Mutating a minibinder against a putative odorant binding protein

The target is putative odorant binding protein 84 from Chalcidoidea.

Target sequence: MRRSILITSILIILISQYKLVKCKKMNLDELRDMLRPMSKSCKSKTGVSDEMVAATHQGIFPREKPLMCYFKCLSVMLKVMNKQGEIKPKDVERQIDLLVIPELAPTLKKIGTDCYNKVAPTNDACAYAFEIVMCGYQTDPKYYFLP

Starting minibinder: DEEERRRRYEEVMAAYDDYADDEESDPYDQEIMMLFNQYLYANDYGDEDAEEIAEEFFALMRQLA

Folding the sequences together gives this model.
């Protein structure tokens, strides 16, 4: 009599298990993988080319609006910049602690703090995000993970 | 259909943008970000699960309100 309900309940449990969100801190490769869907969305939103983004991995950061706004888009999605283009150090540290393994977190925090102190804020949020990201790359390219 | 997918995508993006702009910490922050990321991935591939993930995302967002 209850065999149908039991089978249905098992299927619901199995579906729920596969959708269970697992809270896990990430290393650099995992951060890059987590960012790939957001990167694709931000590329579509800003019109930046794949070639221009790929060039940043070779240290080439052209001051083109699509690339600058691509970095703003990612920064906002990660909750490290608000829509008004403000970066608050406590928000950056909180996101690093939330997302990043303890072995990596101090290094990323230091790069973030150093660049926050070096780069003057501006009313152009896209330009501000661009300068912060480029500063991060220049500080230590090995930790540059934006896809 | 594609127009329905586009409308849903815009709804999810708008809700996430409002969440991302919120400076207060939330005990569900990692879960919200992971659901949003899963939605983007599923939606991009036309995966039928995209709608179910969006419903879970909105259910979680309502707990914030």
């Amino acid at each position: 009599m209850r065999r149908s309900i039991l089978i249905t309940s098992i299927l619901i449990i199995l579906i729920s298990q596969y959708k269970l969100v697992k809270c896990k801190k990430m290393n650099l490769d995992e951060l890059r993988d987590m960012l790939r869907p957001m990167s694709k969305s931000c590329k579509s939103k800003t019109g930046v080319s794949d070639e221009m983004v790929a060039a940043t991995h070779q240290g080439i950061f052209p001051r083109e609006k699509p690339l600058m706004c691509y970095f703003k888009c990612l920064s906002v999605m990660l909750k490290v910049m608000n829509k008004q283009g403000e970066i608050k150090p406590k928000d950056v540290e909180r996101q690093i602690d939330l997302l990043v393994i303890p072995e990596l977190a101090p290094t990323l925090k230091k790069i973030g703090t150093d660049c926050y102190n070096k780069v003057a804020p501006t009313n152009d949020a896209c330009a501000y995000a661009f300068e912060i990201v480029m500063c991060g790359y220049q500080t230590d390219p090995k930790y540059y993970f934006l896809p | 259909d594609e127009e329905e997918r586009r409308r849903r995508y815009e709804e999810v993006m708008a809700a996430y943008d409002d969440y991302a702009d919120d400076e207060e910490s939330d005990p569900y922050d990692q879960e919200i970000m992971m659901l949003f990321n899963q939605y983007l991935y599923a939606n991009d591939y036309g995966d039928e699960d995209a709608e179910e993930i969006a419903e879970e995302f909105f259910a979680l967002m309502r707990q914030l309100a």

All structures and outcomes here come from predicting complexes and comparing their interfaces, not from measurement.

The first variant, E23T+E31N, gives a large predicted loss against the starting design, which stays the parent. Binder Glu23, in a loop, forms a salt bridge with target Lys88 and a hydrogen bond with Asn82, despite the nearby acids Glu86 and Asp91. Binder Glu31, in helix 2, has no consistent contact. A short, neutral threonine cannot keep the salt bridge, but the variant cannot be placed reliably on the target, and either mutation could be responsible.

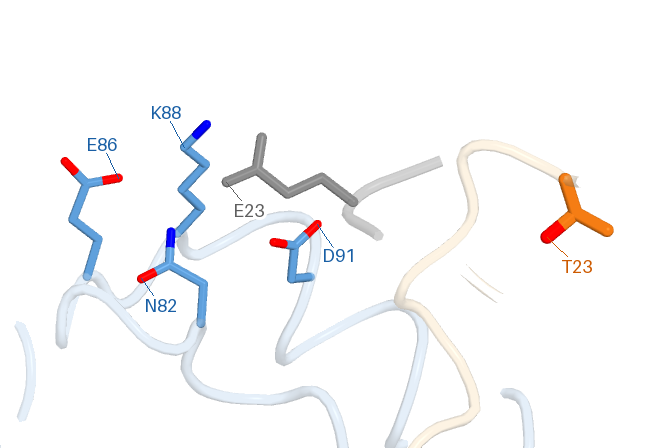
E23T is overlaid on the parent's pose, with the old side chain gray, the new one orange, and target Asn82, Glu86, Lys88 and Asp91 blue. Here and below, any dashes link polar atoms that lie close in one sampled model; the text goes by what most predictions agree on, which may be fewer bonds.

With L35I, the modelled interaction gets much weaker. Binder Leu35, in helix 2, makes no lasting contact with the target, yet the variant has no dependable binding position. The contacts do not explain this, although isoleucine branches close to the backbone and may suit the helix less well.

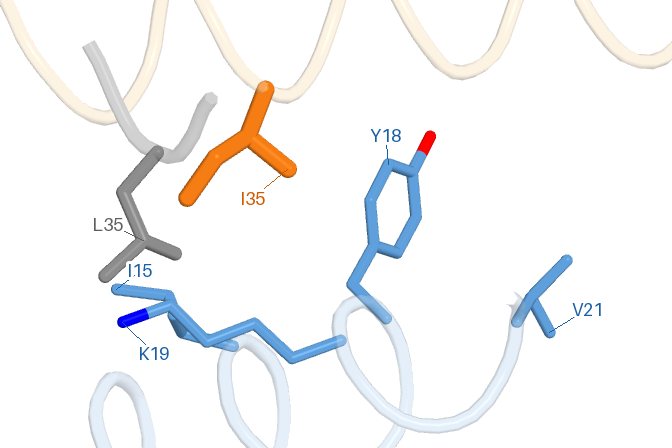
L35I is shown with target Ile15, Tyr18, Lys19 and Val21.

Y16F+I53L underperforms in silico by a wide margin. Binder Tyr16, in helix 1, lies against target Met77 and hydrogen-bonds to its backbone, while binder Ile53, in helix 3, has no regular partner on the target. Phenylalanine keeps the ring but lacks the hydroxyl for that bond. This is a plausible cause, though the variant's placement is uncertain and I53L may contribute.

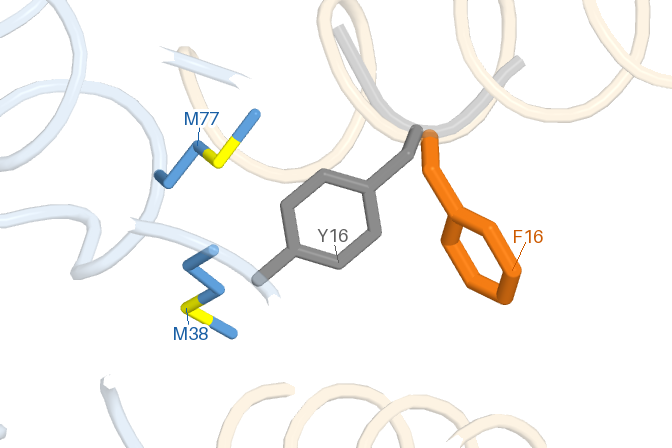
Y16F is overlaid on the parent's pose beside target Met38 and Met77.

D26T brings a large predicted gain and becomes the parent. Neither aspartate nor threonine at this loop position is in steady contact with the target. Elsewhere, the backbone of binder Tyr19 gains a hydrogen bond to target Lys79, while binder Asp29 loses its salt bridge to the same lysine. The benefit seems indirect, perhaps from a change in the shape or charge of this acidic loop.

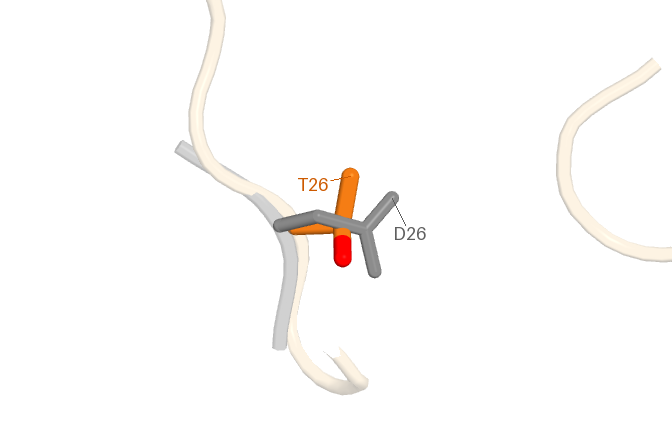
D26T is shown with no target residue near enough to draw.

Y41E makes the modelled interaction far weaker. In the parent, binder Tyr41 in helix 2 rests on target Pro37. Aromatic rings pack well against proline, and a charged glutamate is probably a poor substitute, though the variant yields no trustworthy arrangement to inspect.

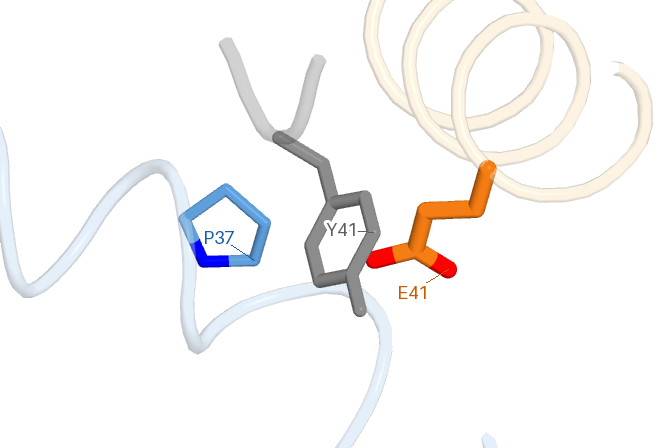
Y41E is overlaid on the parent's pose next to target Pro37.

For Y19F+L40F, the result is a large predicted loss. In helix 1, binder Phe19 keeps the tyrosine's packing and backbone hydrogen bond with target Lys79. In helix 2, binder Leu40 touches target Pro37 and Met38, whereas phenylalanine touches Pro37 and Lys40. Binder Tyr9 also loses its hydrogen bond to target Ser41, and binder Asp18 and Asp21 lose their polar links to target Lys83. The bulkier residue at 40 may shift the binder, but its effect is not isolated.

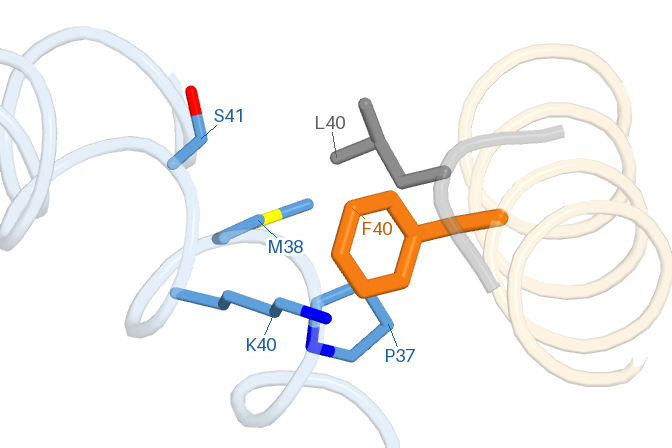
L40F appears among target Pro37, Met38, Lys40 and Ser41.

D22S+Q30L outperforms the parent in silico, and both mutations are carried forward. Binder Ser22 preserves the loop's backbone hydrogen bond to target Lys79. In helix 2, Leu30 gives up the glutamine's hydrogen bond to the backbone of target Lys24 but still meets Cys23 and Leu98, nonpolar partners that suit leucine. New hydrogen bonds join the backbone of binder Ala20 to target Lys79 and binder Ser25 to target Arg94, and binder Met34 now reaches target Cys23. The gain may reflect this wider settling, and neither mutation can take sole credit.

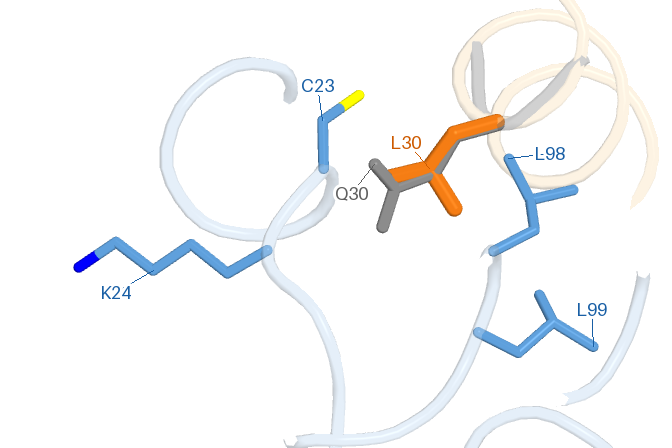
Q30L is shown with target Cys23, Lys24, Leu98 and Leu99, with the parent overlaid on the variant's pose.

D29T produces a large predicted loss. Binder Asp29, in helix 2, sits against target Leu98, and so does threonine. However, binder Ser25 loses its hydrogen bond to target Arg94, and binder Leu30 and Met34 part from target Leu98 and Met26, respectively. New packing of binder Asp17 on target Lys83 and binder Met33 on target Lys79 apparently does not compensate. Aspartate often stabilizes the start of a helix, so it may be positioning its neighbours.

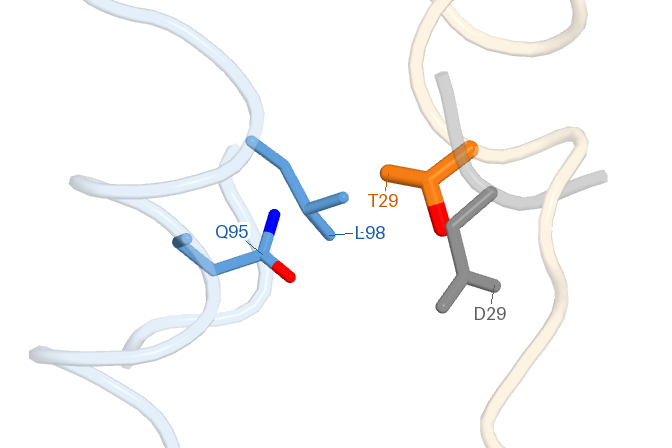
D29T is shown beside target Gln95 and Leu98.

The modelled interaction gets much weaker with E31L+L35M. In the parent, binder Glu31 only grazes target Cys23, and binder Leu35 has no persistent contact. The variant finds no reliable position, and these sparse contacts do not say why. The result echoes L35I, although E31L could also matter.

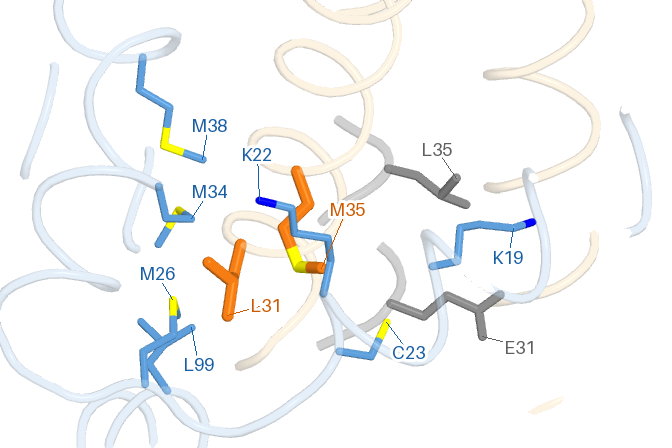
E31L+L35M is overlaid on the parent's pose, with target residues including Lys19, Cys23, Met26 and Met34.

D29L+Q38M underperforms heavily in silico. Binder Asp29 leans on target Leu98, while binder Gln38, also in helix 2, lightly brushes target Tyr18, Lys19 and Lys22. Leucine might seem a natural partner for Leu98, yet the complex is no longer predicted with confidence. This fits a structural role for the aspartate, without ruling out harm from Q38M.

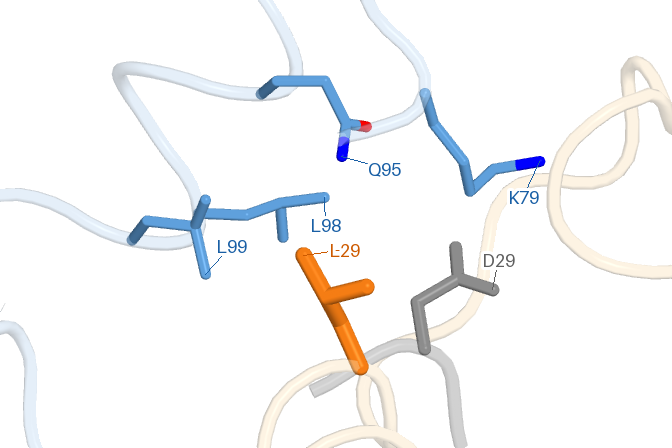
D29L appears with target Lys79, Gln95, Leu98 and Leu99.

With S25H+N37S, the modelled interaction gets stronger, and this variant becomes the parent. In the loop, binder His25 keeps the serine's hydrogen bond to target Arg94 and adds packing against it. In helix 2, Asn37 touches target Met34 and Pro37; the smaller serine lets go of Pro37 but stays against Met34 and hydrogen-bonds to its backbone. Each new residue combines packing with a hydrogen bond, so either or both may help.

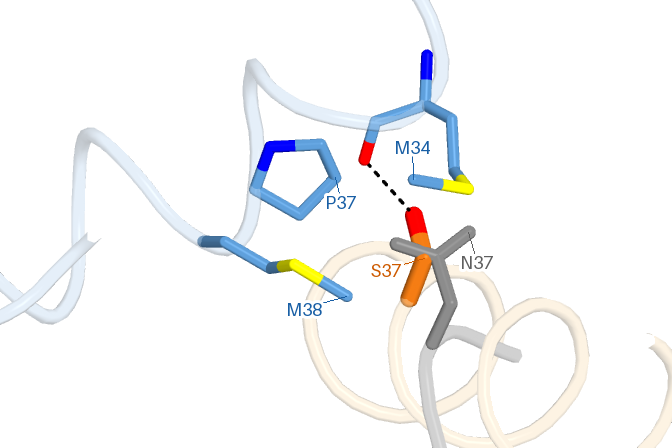
N37S is shown with target Met34, Pro37 and Met38.

D29V+Y41W leads to a large predicted loss. It replaces binder Asp29, next to target Leu98, and binder Tyr41, next to target Pro37, and leaves the binder's placement unresolved. Valine may disturb the start of helix 2, as suspected for threonine, or tryptophan may be too large for its site.

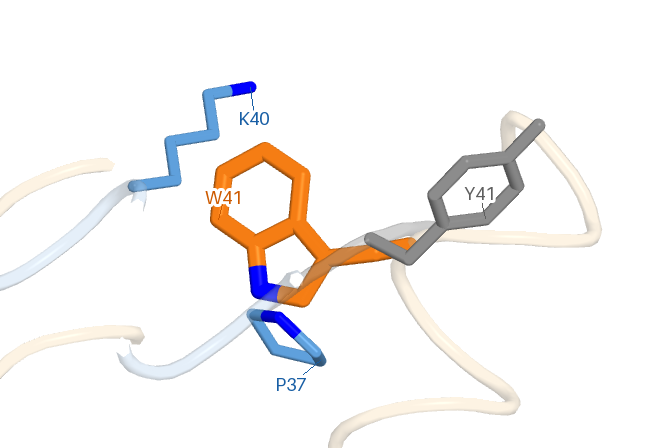
Y41W is shown beside target Pro37 and Lys40.

E52A leaves the modelled interaction essentially unchanged and is not kept. This helix 3 position has no stable target contact with either side chain, which probably explains why its charge matters little.

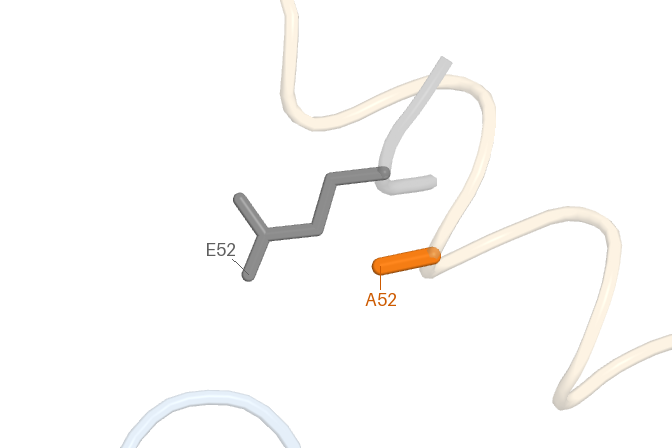
E52A is shown with no target residue within drawing range.

M34V performs about as well as the parent in silico, so methionine stays. Binder Met34, in helix 2, nestles against Cys23, Met26 and Met34 of the target, while the shorter valine only skims the target's Met34. That packing appears to be dispensable, a reminder that a visible contact need not contribute much.

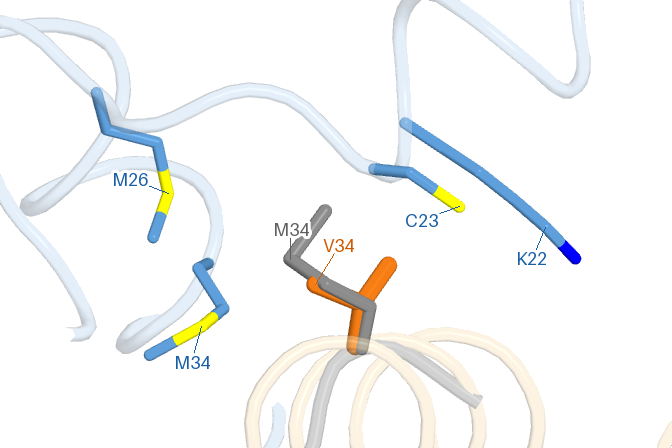
Binder mutation M34V appears with target Lys22, Cys23, Met26 and Met34.

Y9F+L40V gives a predicted loss. Binder Tyr9, in helix 1, has a marginal contact with target Ser41 that phenylalanine lacks. Binder Val40 still touches target Pro37 but, unlike leucine, misses Met38, and binder Asp21 loses its hydrogen bond to the backbone of target Lys83. The Met38 contact and that bond also vanish in Y19F+L40F, suggesting that leucine fits best at 40, though neither variant tests this alone.

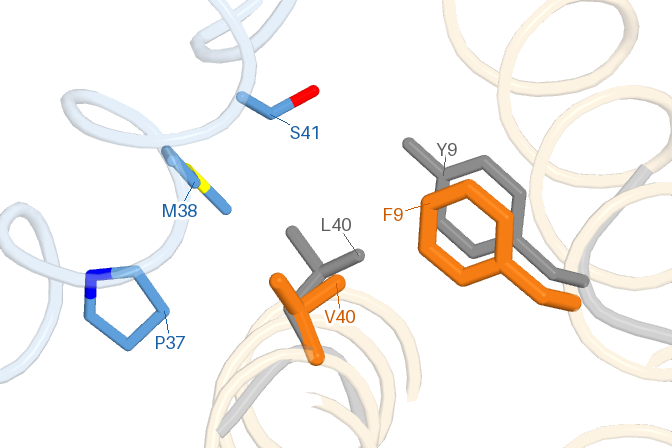
Y9F+L40V is shown with target Pro37, Met38 and Ser41.

A20D+L30K makes the modelled interaction far weaker. In the parent, the backbone of binder Ala20 in helix 1 hydrogen-bonds to target Lys79, and binder Leu30 fits against target Cys23, Lys24 and Leu98. The variant sits differently on the target, with its Asp20 scarcely reaching target Val76 and its Lys30 lacking a steady partner. Lysine probably suits that largely nonpolar patch poorly, but either new charge could drive the move.

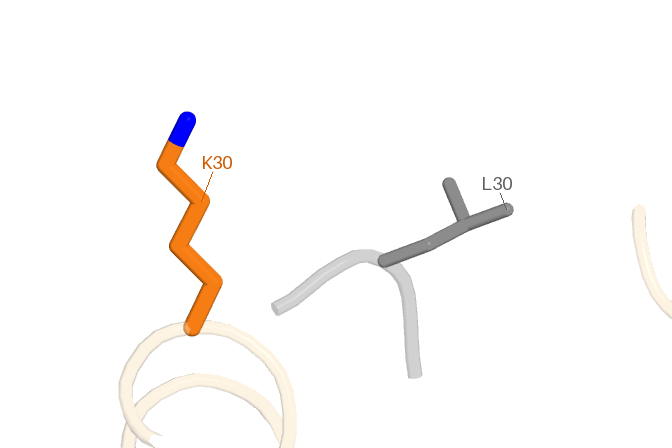
L30K is shown with the parent overlaid on the variant's pose and no target residue near enough to draw.

The best design overall carries D22S+S25H+D26T+Q30L+N37S. It far outperforms the starting design in silico, and its interface is predicted with confidence.

Final sequence: DEEERRRRYEEVMAAYDDYADSEEHTPYDLEIMMLFSQYLYANDYGDEDAEEIAEEFFALMRQLA

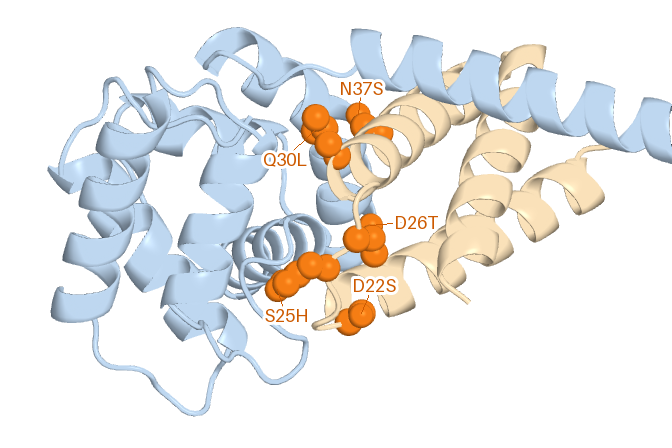
The final complex has the target in pale blue and the binder in pale orange, with side chains that differ from the start as orange spheres.

The predictions favor a binder whose helix 2 offers this target a mostly nonpolar face. Binder Leu30 meets target Cys23 and Leu98, binder Met33 meets target Leu78 and Leu99, and binder Phe36 meets target Met38 and Met77, although positions 33 and 36 are untested. Further along, the preference appears to be for leucine at 40, spanning target Pro37 and Met38, and tyrosine at 41, against Pro37.

Polar contacts surround this face. Binder Tyr16, Asp21 and Ser37 supply side chains that hydrogen-bond to the target backbone at Met77, Lys83 and Met34, respectively. The binder backbone at 19, 20 and 22 holds target Lys79, and the ring of binder His25 engages target Arg94. The binder's acidic Glu23, Asp44 and Glu56 pair with target Lys88, Lys40 and Lys19, in that order.

The predictions also favor threonine at binder position 26, aspartate at 29 and leucine at 35, apparently for indirect reasons, and they tolerate valine at 34 and alanine at 52. They argue against glutamate at 41 and, on the less certain evidence of paired mutations, against adding charges at 20 and 30, resizing Leu40, or removing the Tyr16 hydroxyl or the Glu23 charge.